User: I want to learn what makes an antibody a better binder for one particular target, taking the edits one at a time.
The target, an ABM domain-containing protein from the Asgard group (possibly one domain of it): MDSCKKDNSFVVMLKWDTMEEAHDKIKQKCILIQNVGNLLEKYQFGKTIVSYYRTGKLLLTEVDHIESILSKLFS
The starting antibody Fv, with heavy chain HC and light chain LC: VH: QVQLQQSGSELVRPGASVKLSCKASGYTFTDYNYHWVKQRPGQGLEWIGTIDLLADYPYYDEKFKNKATLTVDTSSSTAFMQLSSLTSEDSAVYFCTRNNLPYNNRQTFAYWGQGTLVTVSA VL: QAVVTQESALTTSPGETVTLTCRSSTGAVTASNYANWVQEKPDHFFTGLIGDTNKRFPGVPARFSGSLIGHKAALTITGAQTEDESVYFCALQFGTSWVFGGGTKLTVL

The predicted pose of the binder on its target:
């Protein structure tokens, strides 16, 4: 997974061979709050919003510590 | 095995606060999330909130966000709910529950405490 | 605010198959509502049965199953037993909130 920080936001690009597993973990541990036409799913994980794009892009906003959140989600 | 032991009955006056406890045993406390549910006589069940120990965050139903405060003490394996500014509408039995699998937000109401009766009386 | 609706009462007999349903005022119940089913026995004795639509919790008898039927969540008891006489609640998730149904009183005669 790759990430970059922008204004307490991080973009993470999932590899195609891990996308299904990562999606399953997000569905399990996070709360789905919005689904936009099979293109984008938004989840809440505490104060953090996790946006899952069908392309394998994750956008995490309201992030205090990216490494901690990624570890909790994908441990 | 899994046990959730709730604190004893409370008889309190209007305007007061009460703090209910839910002591866990038989498993690793911090691997799970804890949920609180209200049952009034003749009424169904109302979800109050969830404290998510993975996210370290309390979620509240809108109706209860100014009534209930959810906390944990990991050293005593205990979840707490404080109810403030009590009125007769708060007289109910309150339950704590735990989800089935570690950090699973979809298998939610698996294990239940025995309930705590709160009676608010002038 | 979503309203979750269940049959108020159902009657069955030992050995029969009975299905309880759980309907949402906002539309069809889907897998994304993560239906849970809970049993209440006298006096406020609650036990979880099923979560995530169809995942039976440990120790729950195999005669209990969960599904989605006709845009509703469903709890099916295949071969009902007299000890299954209870009140059954469903709960559905909408965003970060859970909403319980009003409960179904199941009588087994």
């Amino acid at each position: 997974m790759d990430s970059c920080k922008k204004d307490n936001s991080f973009v993470v690009m999932l590899k195609w061979d891990t996308m299904e597993e990562a999606h399953d973990k997000i569905k399990q541990k996070c709360i789905l709050i919005q689904n936009v036409g099979n293109l984008l799913e938004k989840y809440q994980f505490g104060k953090t919003i996790v946006s899952y794009y069908r392309t394998g892009k994750l956008l995490l906003t309201e992030v205090d510590h990216i490494e901690s959140i990624l570890s909790k989600l994908f441990s | 095995q899994v046990q959730l032991q709730q604190s004893g009955s409370e008889l309190v006056r209007p305007g007061a606060s009460v703090k209910l406890s839910c002591k866990a045993s038989g498993y690793t406390f911090t691997d799970y999330n804890y949920h609180w549910v209200k049952q009034r006589p003749g009424q169904g069940l109302e979800w109050i909130g969830t404290i998510d120990l993975l996210a370290d965050y309390p979620y509240y139903d809108e109706k209860f966000k100014n009534k209930a405060t959810l906390t944990v003490d990991t050293s005593s394996s205990t979840a707490f709910m404080q109810l403030s500014s009590l009125t007769s509408e708060d007289s109910a039995v309150y339950f704590c529950t735990r989800n089935n699998l570690p950090y699973n937000n979809r298998q939610t109401f698996a294990y239940w405490g025995q309930g705590t009766l709160v009676t608010v009386s002038a | 605010q979503a309203v979750v609706t269940q049959e108020s009462a159902l009657t069955t007999s030992p050995g029969e198959t009975v299905t309880l349903t759980c309907r949402s005022s906002t539309g069809a119940v889907t897998a994304s509502n993560y239906a849970n089913w809970v049993q209440e026995k006298p006096d406020h004795f609650f036990t979880g049965l099923i979560g995530d639509t169809n995942k039976r919790f440990p120790g729950v008898p195999a005669r209990f199953s969960g599904s989605l039927i006709g845009h509703k969540a469903a709890l099916t008891i295949t071969g009902a037993q007299t000890e299954d006489e209870s009140v059954y609640f469903c709960a559905l998730q909408f965003g970060t909130s859970w909403v319980f149904g009003g409960g179904t009183k199941l009588t087994v005669l």
Where on the target does the antibody sit, and how firm is the evidence?

Expert: The site combines helix residues Lys27, Gln28, Lys29 and Lys72, strand residues Ile31, Leu32, Ile33, Asn35, Gln44 and Phe45, and loop residues Cys30, Gly46 and Lys47. It is a greasy strand surface edged with lysines. Every structure and outcome here is computed by a prediction model; no assay has measured any of it. Residues are numbered sequentially along each chain. Each variant is compared with the best design so far, which changes only when a variant is a better predicted binder.

User: Take LC Gly95 to Lys first. What does that glycine do?

Expert: LC Gly95 is in CDR-L3, in light contact with the target's Ile31, Leu32 and Ile33. The edit is predicted to be harmless, with computed binding about level, so the starting design stays the best design so far. LC Lys95 now rests against the target's Ile33. A likely reason for the small effect is that a charged side chain gains little from a greasy neighbour.

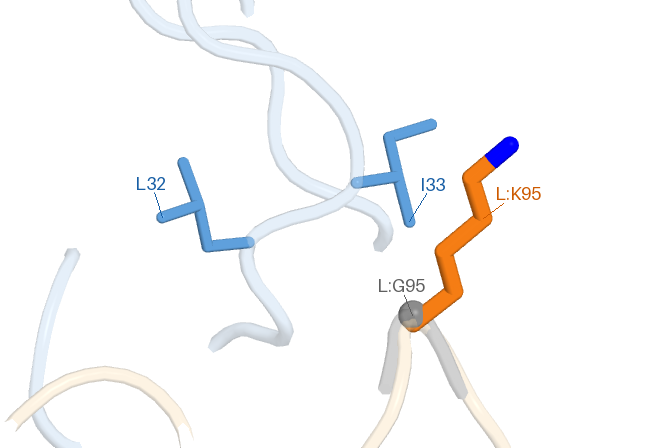
LC Gly95 to Lys, with the old side chain in gray, the new one in orange and the target's Leu32 and Ile33 in blue. Each close-up shows one of several predicted models, with close polar atoms joined by dashes; the text follows the consensus of the predictions, so the two can differ.

User: Next, HC Arg106 to Glu. That reverses a charge near the target's lysines, doesn't it?

Expert: It does. HC Arg106, in CDR-H3, only grazes the target's Lys27 and Gln28. Computed binding hardly moves, and the edit isn't carried forward. HC Glu106 grazes the same two residues. Opposite charges attract, but the contact is probably too slight for the swap to matter much.

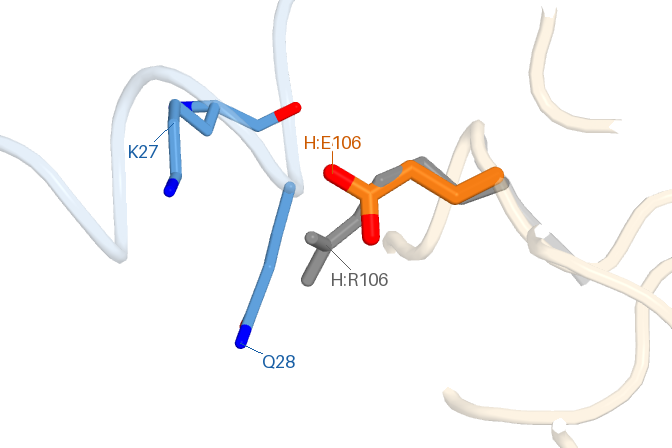
HC Arg106 to Glu, beside the target's Lys27 and Gln28.

User: What about HC Ala55 to Phe, a much larger side chain?

Expert: HC Ala55 is in CDR-H2 and sits against the target's Phe45. The Phe variant is a far poorer predicted binder, so alanine stays. The model no longer settles on a reliable placement of the antibody, which leaves no new contacts to interpret. The likeliest problem is size: the space that suits alanine may not admit a bulky ring.

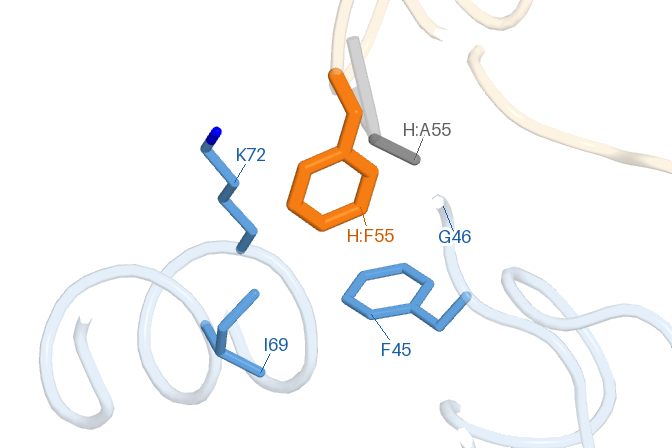
HC Ala55 to Phe, with the target's Phe45, Gly46, Ile69 and Lys72.

User: Back to LC Gly95, this time to Ala. Does a smaller change behave differently from lysine?

Expert: The glycine's starting point is the same: light contact with the target's Ile31, Leu32 and Ile33. Alanine is also predicted to be harmless, with no real change in binding, and the best design so far keeps glycine. LC Ala95 touches the same three residues just as lightly. One added methyl group probably changes too little to register.

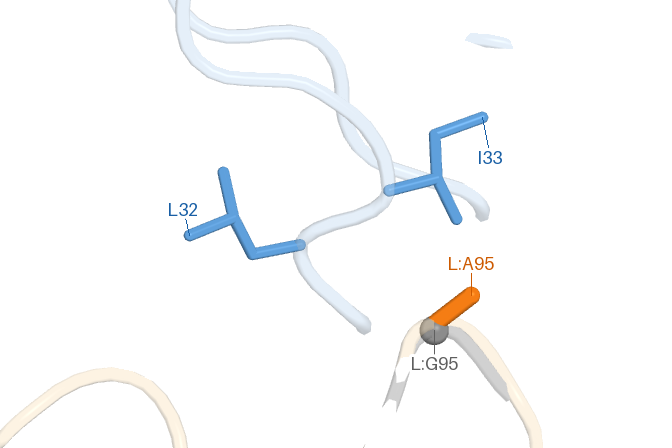
LC Gly95 to Ala, near the target's Leu32 and Ile33.

User: Now HC Tyr57 to Phe, which removes only a hydroxyl.

Expert: HC Tyr57, in CDR-H2, lies against the target's Gly46 and Lys47. Computed binding stays about the same, and tyrosine is kept. HC Phe57 holds both contacts, while nearby HC Tyr59 also comes to rest on the target's Gly46. The aromatic ring seems to do most of the work here, with the hydroxyl adding little.

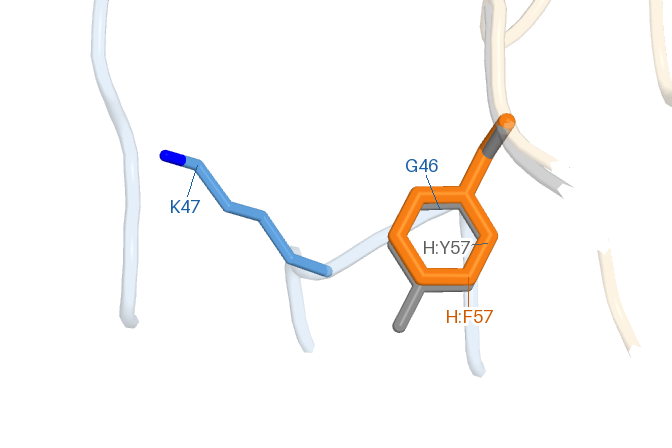
HC Tyr57 to Phe, over the target's Gly46 and Lys47.

User: And HC Tyr103 to Leu?

Expert: HC Tyr103 belongs to CDR-H3 and brushes the target's Gln28 and Lys29. This variant is neither better nor poorer to any clear degree, so the edit is dropped. HC Leu103 makes a fuller contact with the target's Lys29, and HC Tyr59 gains one with Gly46. Those extra contacts bring no clear predicted benefit, and the model doesn't show why.

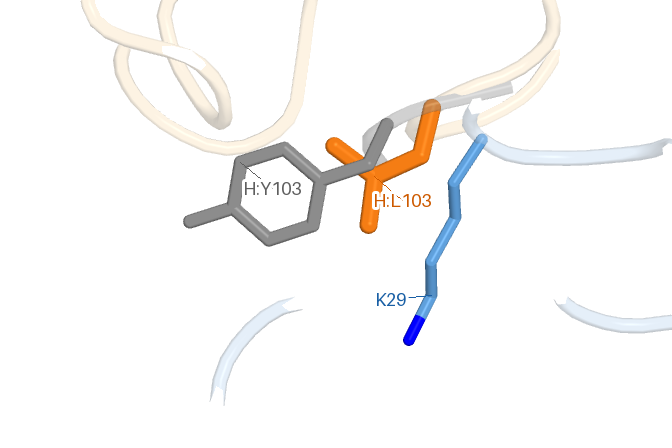
HC Tyr103 to Leu, next to the target's Lys29.

User: HC Leu54 to Ile keeps the side chain greasy and the same size. What is at stake there?

Expert: HC Leu54, in CDR-H2, lies against the target's Lys29, Phe45 and Lys72, and its backbone hydrogen-bonds to Lys72. With isoleucine, computed binding goes down, so leucine stays. HC Ile54 keeps only the contact with the target's Phe45; the two lysine contacts and the backbone bond are gone. Since greasiness and size barely change, the side chain's shape is the probable cause.

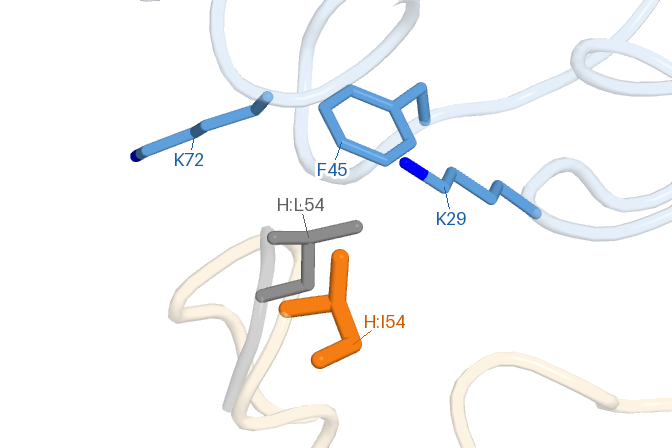
HC Leu54 to Ile, with the target's Lys29, Phe45 and Lys72.

User: The next variant pairs two edits, HC Tyr57 to Trp and HC Tyr59 to Leu.

Expert: HC Tyr57 covers the target's Gly46 and Lys47. HC Tyr59, also in CDR-H2, sits against Ile31 and Gln44, and its side chain hydrogen-bonds to the backbone of Gly46. Together the edits are predicted to be very harmful, and neither is kept. HC Trp57 retains its predecessor's contacts, whereas HC Leu59 just touches the target's Ile31 and has no hydrogen bond. LC Thr96 also loses its contact with Ile31. The losses gather around position 59, where leucine cannot replace tyrosine's hydroxyl, but the pairing leaves the blame unsettled.

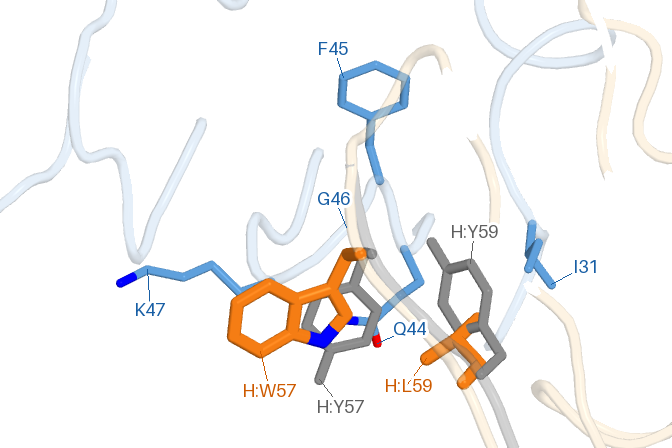
HC Tyr57 to Trp and HC Tyr59 to Leu, with the target's Ile31, Gln44, Phe45, Gly46 and Lys47.

User: On the light chain, what happens with LC Thr96 to Val?

Expert: LC Thr96, in CDR-L3, rests on the target's Ile31 and Gln44. Valine makes a better predicted binder, so LC Val96 is carried forward into the best design so far. Its own contacts, with the target's Ile31, Ile33 and Gln44, are actually lighter, though HC Tyr59 now also sits against Gly46. Trading a hydroxyl for a methyl group may suit the isoleucines, but the contacts alone don't account for the gain.

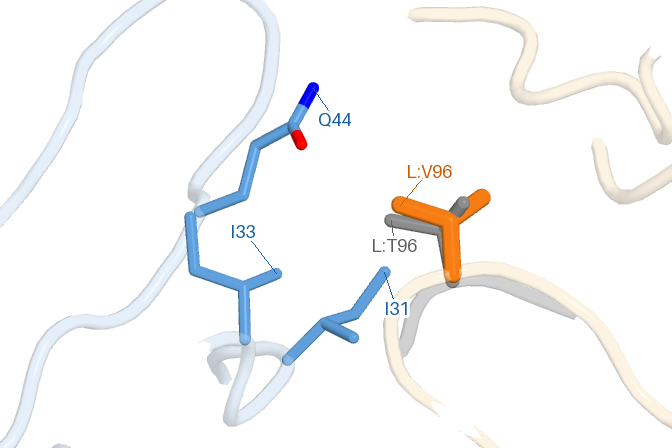
LC Thr96 to Val, by the target's Ile31, Ile33 and Gln44.

User: With that valine in place, consider HC Tyr59 to Asn.

Expert: HC Tyr59 now touches the target's Ile31, Gln44 and Gly46, and still hydrogen-bonds to the backbone of Gly46. Asparagine is a far poorer predicted binder, and tyrosine remains. HC Asn59 keeps a single hydrogen bond, to the target's Gln44, and HC Tyr103 picks up a contact with Lys29. A small polar side chain probably can't replace the broad ring. Here position 59 changes alone, so the loss belongs to this edit.

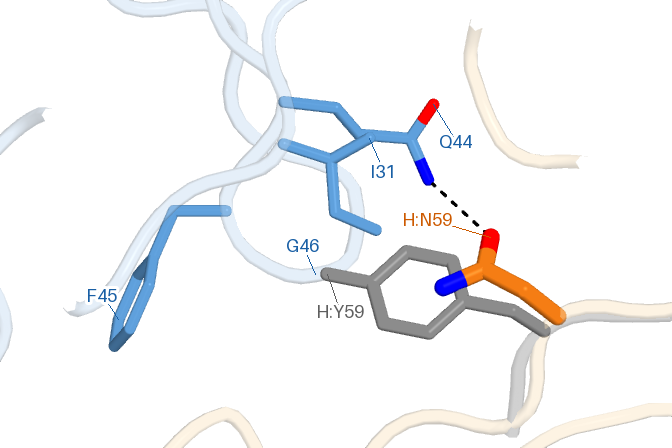
HC Tyr59 to Asn, with the target's Ile31, Gln44, Phe45 and Gly46.

User: HC Leu54 comes up again, now to Ser.

Expert: The leucine still spans the target's Lys29, Phe45 and Lys72, with its backbone bonded to Lys72. Serine is predicted to be harmful, and the best design so far is unchanged. HC Ser54 holds on to Phe45 alone, and a new contact between HC Tyr103 and the target's Lys29 doesn't make up the difference. Serine is smaller and more polar, so it likely offers less to a greasy neighbour.

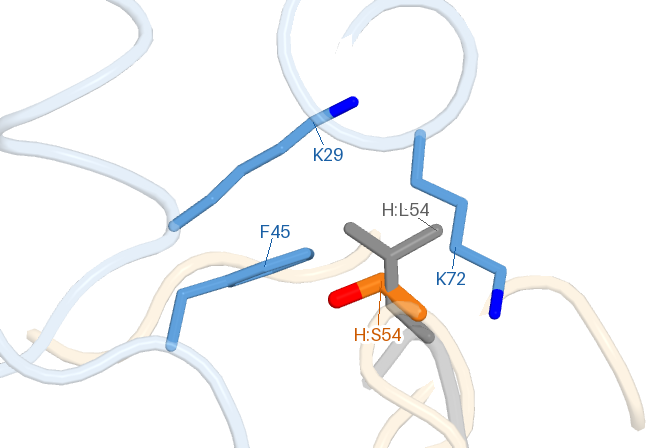
HC Leu54 to Ser, with the target's Lys29, Phe45 and Lys72.

User: Another pair: HC Asn105 to Gln with LC Ser32 to Asp.

Expert: HC Asn105, in CDR-H3, shares a backbone-to-backbone hydrogen bond with the target's Gln28, and its side chain bonds to the backbone of Lys29. LC Ser32, in CDR-L1, just grazes Leu32. Computed binding goes up, and both edits are carried forward. HC Gln105 keeps both hydrogen bonds and now also lies against the target's Gln28, Lys29, Cys30 and Ile31. LC Asp32 sits against Leu32 and hydrogen-bonds to Asn35. Glutamine's extra length probably helps it reach more of the target, but the two edits' shares can't be separated.

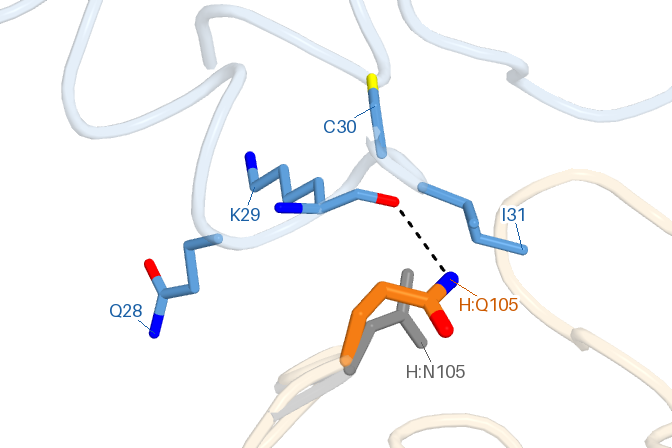
HC Asn105 to Gln, along the target's Gln28, Lys29, Cys30 and Ile31.

User: Does LC Gly95 to Lys behave differently in this new background?

Expert: The glycine is still only in light contact with the target's Ile31, Leu32 and Ile33. Once more the lysine is predicted to be harmless, and it isn't adopted. LC Lys95 again rests on the target's Ile33. The position looks tolerant in both backgrounds, probably because it contributes little.

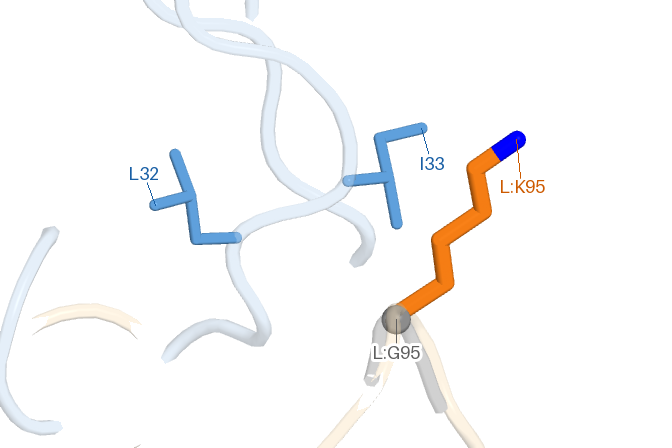
LC Gly95 to Lys in the updated design, near the target's Leu32 and Ile33.

User: Now HC Leu54 to Gly together with HC Tyr103 to Glu.

Expert: HC Leu54 has its usual contacts with the target's Lys29, Phe45 and Lys72, plus the backbone bond to Lys72, while HC Tyr103 skims Gln28 and Lys29. The pair is a poorer predicted binder, and both edits are dropped. HC Glu103 forms a salt bridge with the target's Lys29, as opposite charges can. HC Gly54, however, scarcely reaches Phe45 and Lys72, and HC Gln105 loses its contact with Gln28. Losing the leucine side chain may outweigh the salt bridge, though the pair can't prove it.

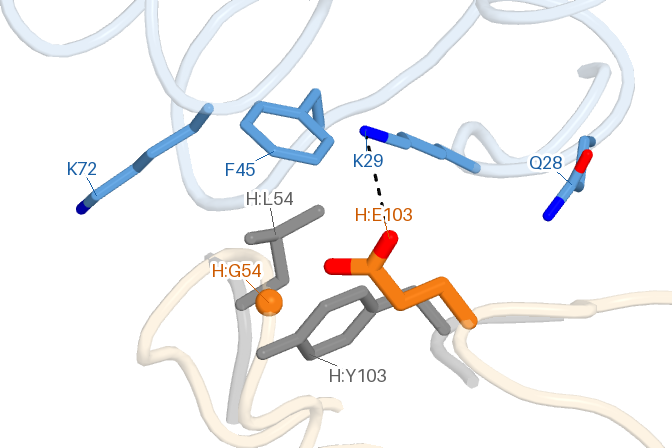
HC Leu54 to Gly and HC Tyr103 to Glu, with the target's Gln28, Lys29, Phe45 and Lys72.

User: And HC Tyr57 to Phe in this background?

Expert: HC Tyr57 still lies over the target's Gly46 and Lys47. Computed binding is again about level, so tyrosine stays. HC Phe57 makes the same two contacts, which fits the idea that the ring matters more than the hydroxyl.

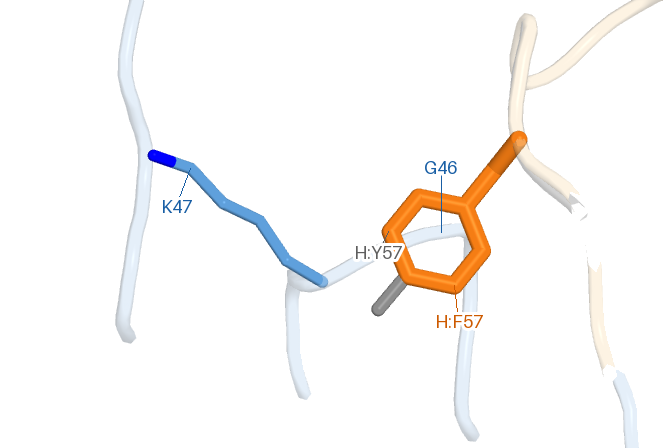
HC Tyr57 to Phe in the updated design, over the target's Gly46 and Lys47.

User: What does LC Tyr34 to Ser do?

Expert: LC Tyr34, in CDR-L1, makes only slight contact with the target's Leu32. The serine variant is a better predicted binder, and LC Ser34 joins the best design so far. Serine itself has no steady contact with the target, while LC Val96 gains a fuller one with Gln44. Perhaps the smaller side chain lets its surroundings settle better, but the contacts offer only a thin explanation.

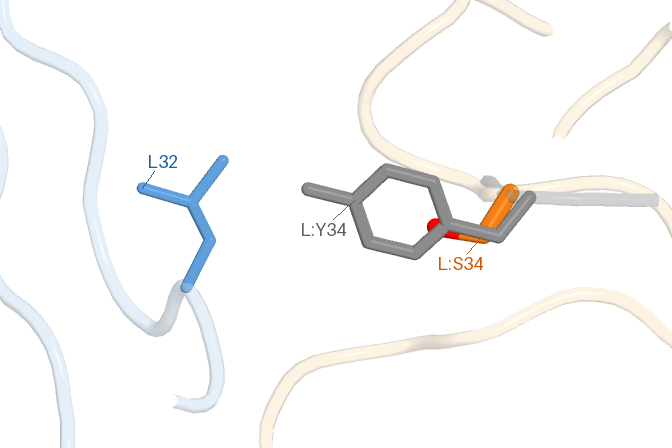
LC Tyr34 to Ser, near the target's Leu32.

User: Next, HC Leu54 to Val with HC Gln105 to Arg.

Expert: HC Leu54 touches the target's Lys29, Phe45 and Lys72. HC Gln105 runs along Gln28, Lys29, Cys30 and Ile31, and both residues make the hydrogen bonds already described. This pair is predicted to be very harmful, and neither edit is kept. HC Val54 keeps the backbone bond to the target's Lys72 but packs only against Phe45. HC Arg105 keeps its hydrogen bonds and touches Lys29, Ile31 and Phe45. HC Tyr103 gains Lys29, while HC Tyr59 loses Gly46 and LC Val96 loses Gln44. Arginine's positive charge beside the target's Lys29 may be unfavourable, but the damage can't be assigned to either edit.

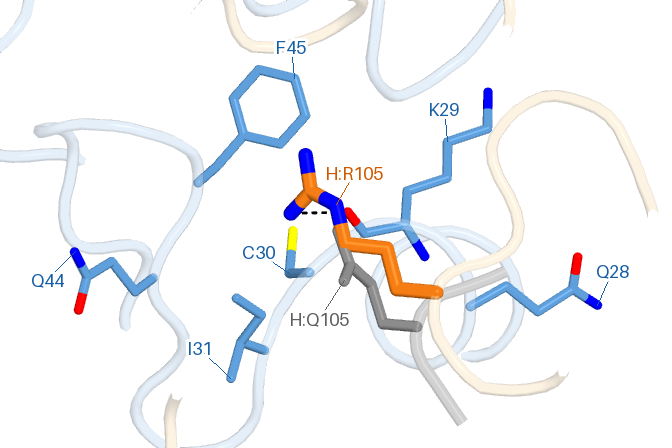
HC Gln105 to Arg, with the target's Gln28, Lys29, Cys30, Ile31, Gln44 and Phe45.

User: And HC Tyr103 to Phe?

Expert: HC Tyr103 brushes the target's Gln28 and Lys29. The edit is predicted to be harmless, with binding essentially unchanged, and it isn't carried forward. HC Phe103 brushes the same pair, so the hydroxyl appears to matter little.

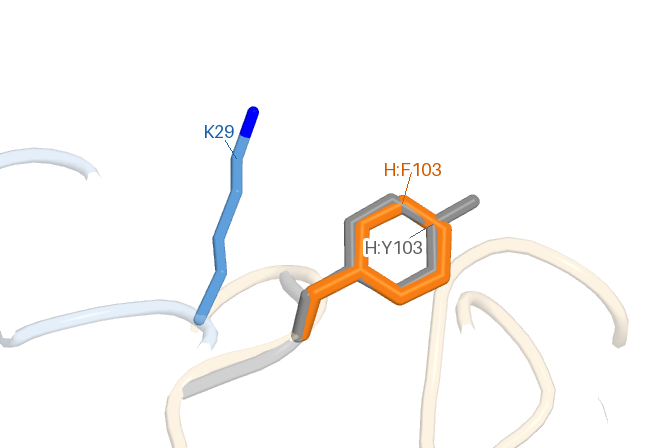
HC Tyr103 to Phe, beside the target's Lys29.

User: Which design does that leave, and how does it compare with the start?

Expert: The overall best carries HC Gln105, LC Asp32, LC Ser34 and LC Val96, and it is a far better predicted binder than the starting design.
Its sequences: VH: QVQLQQSGSELVRPGASVKLSCKASGYTFTDYNYHWVKQRPGQGLEWIGTIDLLADYPYYDEKFKNKATLTVDTSSSTAFMQLSSLTSEDSAVYFCTRNNLPYNQRQTFAYWGQGTLVTVSA VL: QAVVTQESALTTSPGETVTLTCRSSTGAVTADNSANWVQEKPDHFFTGLIGDTNKRFPGVPARFSGSLIGHKAALTITGAQTEDESVYFCALQFGVSWVFGGGTKLTVL

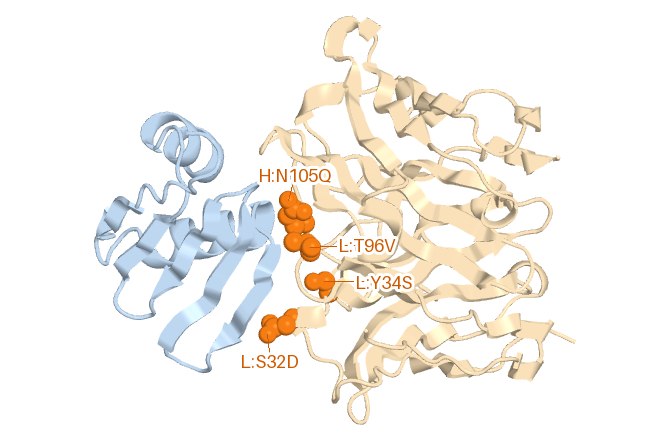
The whole final complex, with the target in pale blue, the binder in pale orange and the side chains that differ from the start as orange spheres.

User: So what does this target want from a binder?

Expert: The predictions favor a heavy chain that keeps its CDR-H2 core. Position 54 wants leucine against the target's Phe45 and its flanking lysines: isoleucine and serine are each poorer alone, and valine and glycine appear only in poorer pairs. Position 55 wants something small, since phenylalanine is very harmful. Position 59 wants tyrosine, which combines a broad ring with a hydrogen bond to Gly46; asparagine fails alone, and leucine in a pair. At 57, tyrosine and phenylalanine serve equally well over Gly46 and Lys47, while tryptophan is untested alone.

In CDR-H3, position 105 favors a polar side chain that can bond to the backbone of Lys29. Glutamine reaches further than asparagine, though its gain came together with LC Asp32, whose own contacts are with Leu32 and Asn35. Arginine at 105 is doubtful, having been tried only beside HC Val54. On the light chain, small greasy valine is favored at 96 and small serine at 34, for reasons the contacts only partly show.

HC 103, HC 106 and LC 95 tolerate the single edits tried, so they look like poor places to seek large gains. Above all, avoid crowding HC 55 or giving up the contacts of HC Leu54 and HC Tyr59: in these predictions, a new contact or even a salt bridge elsewhere doesn't make up for them.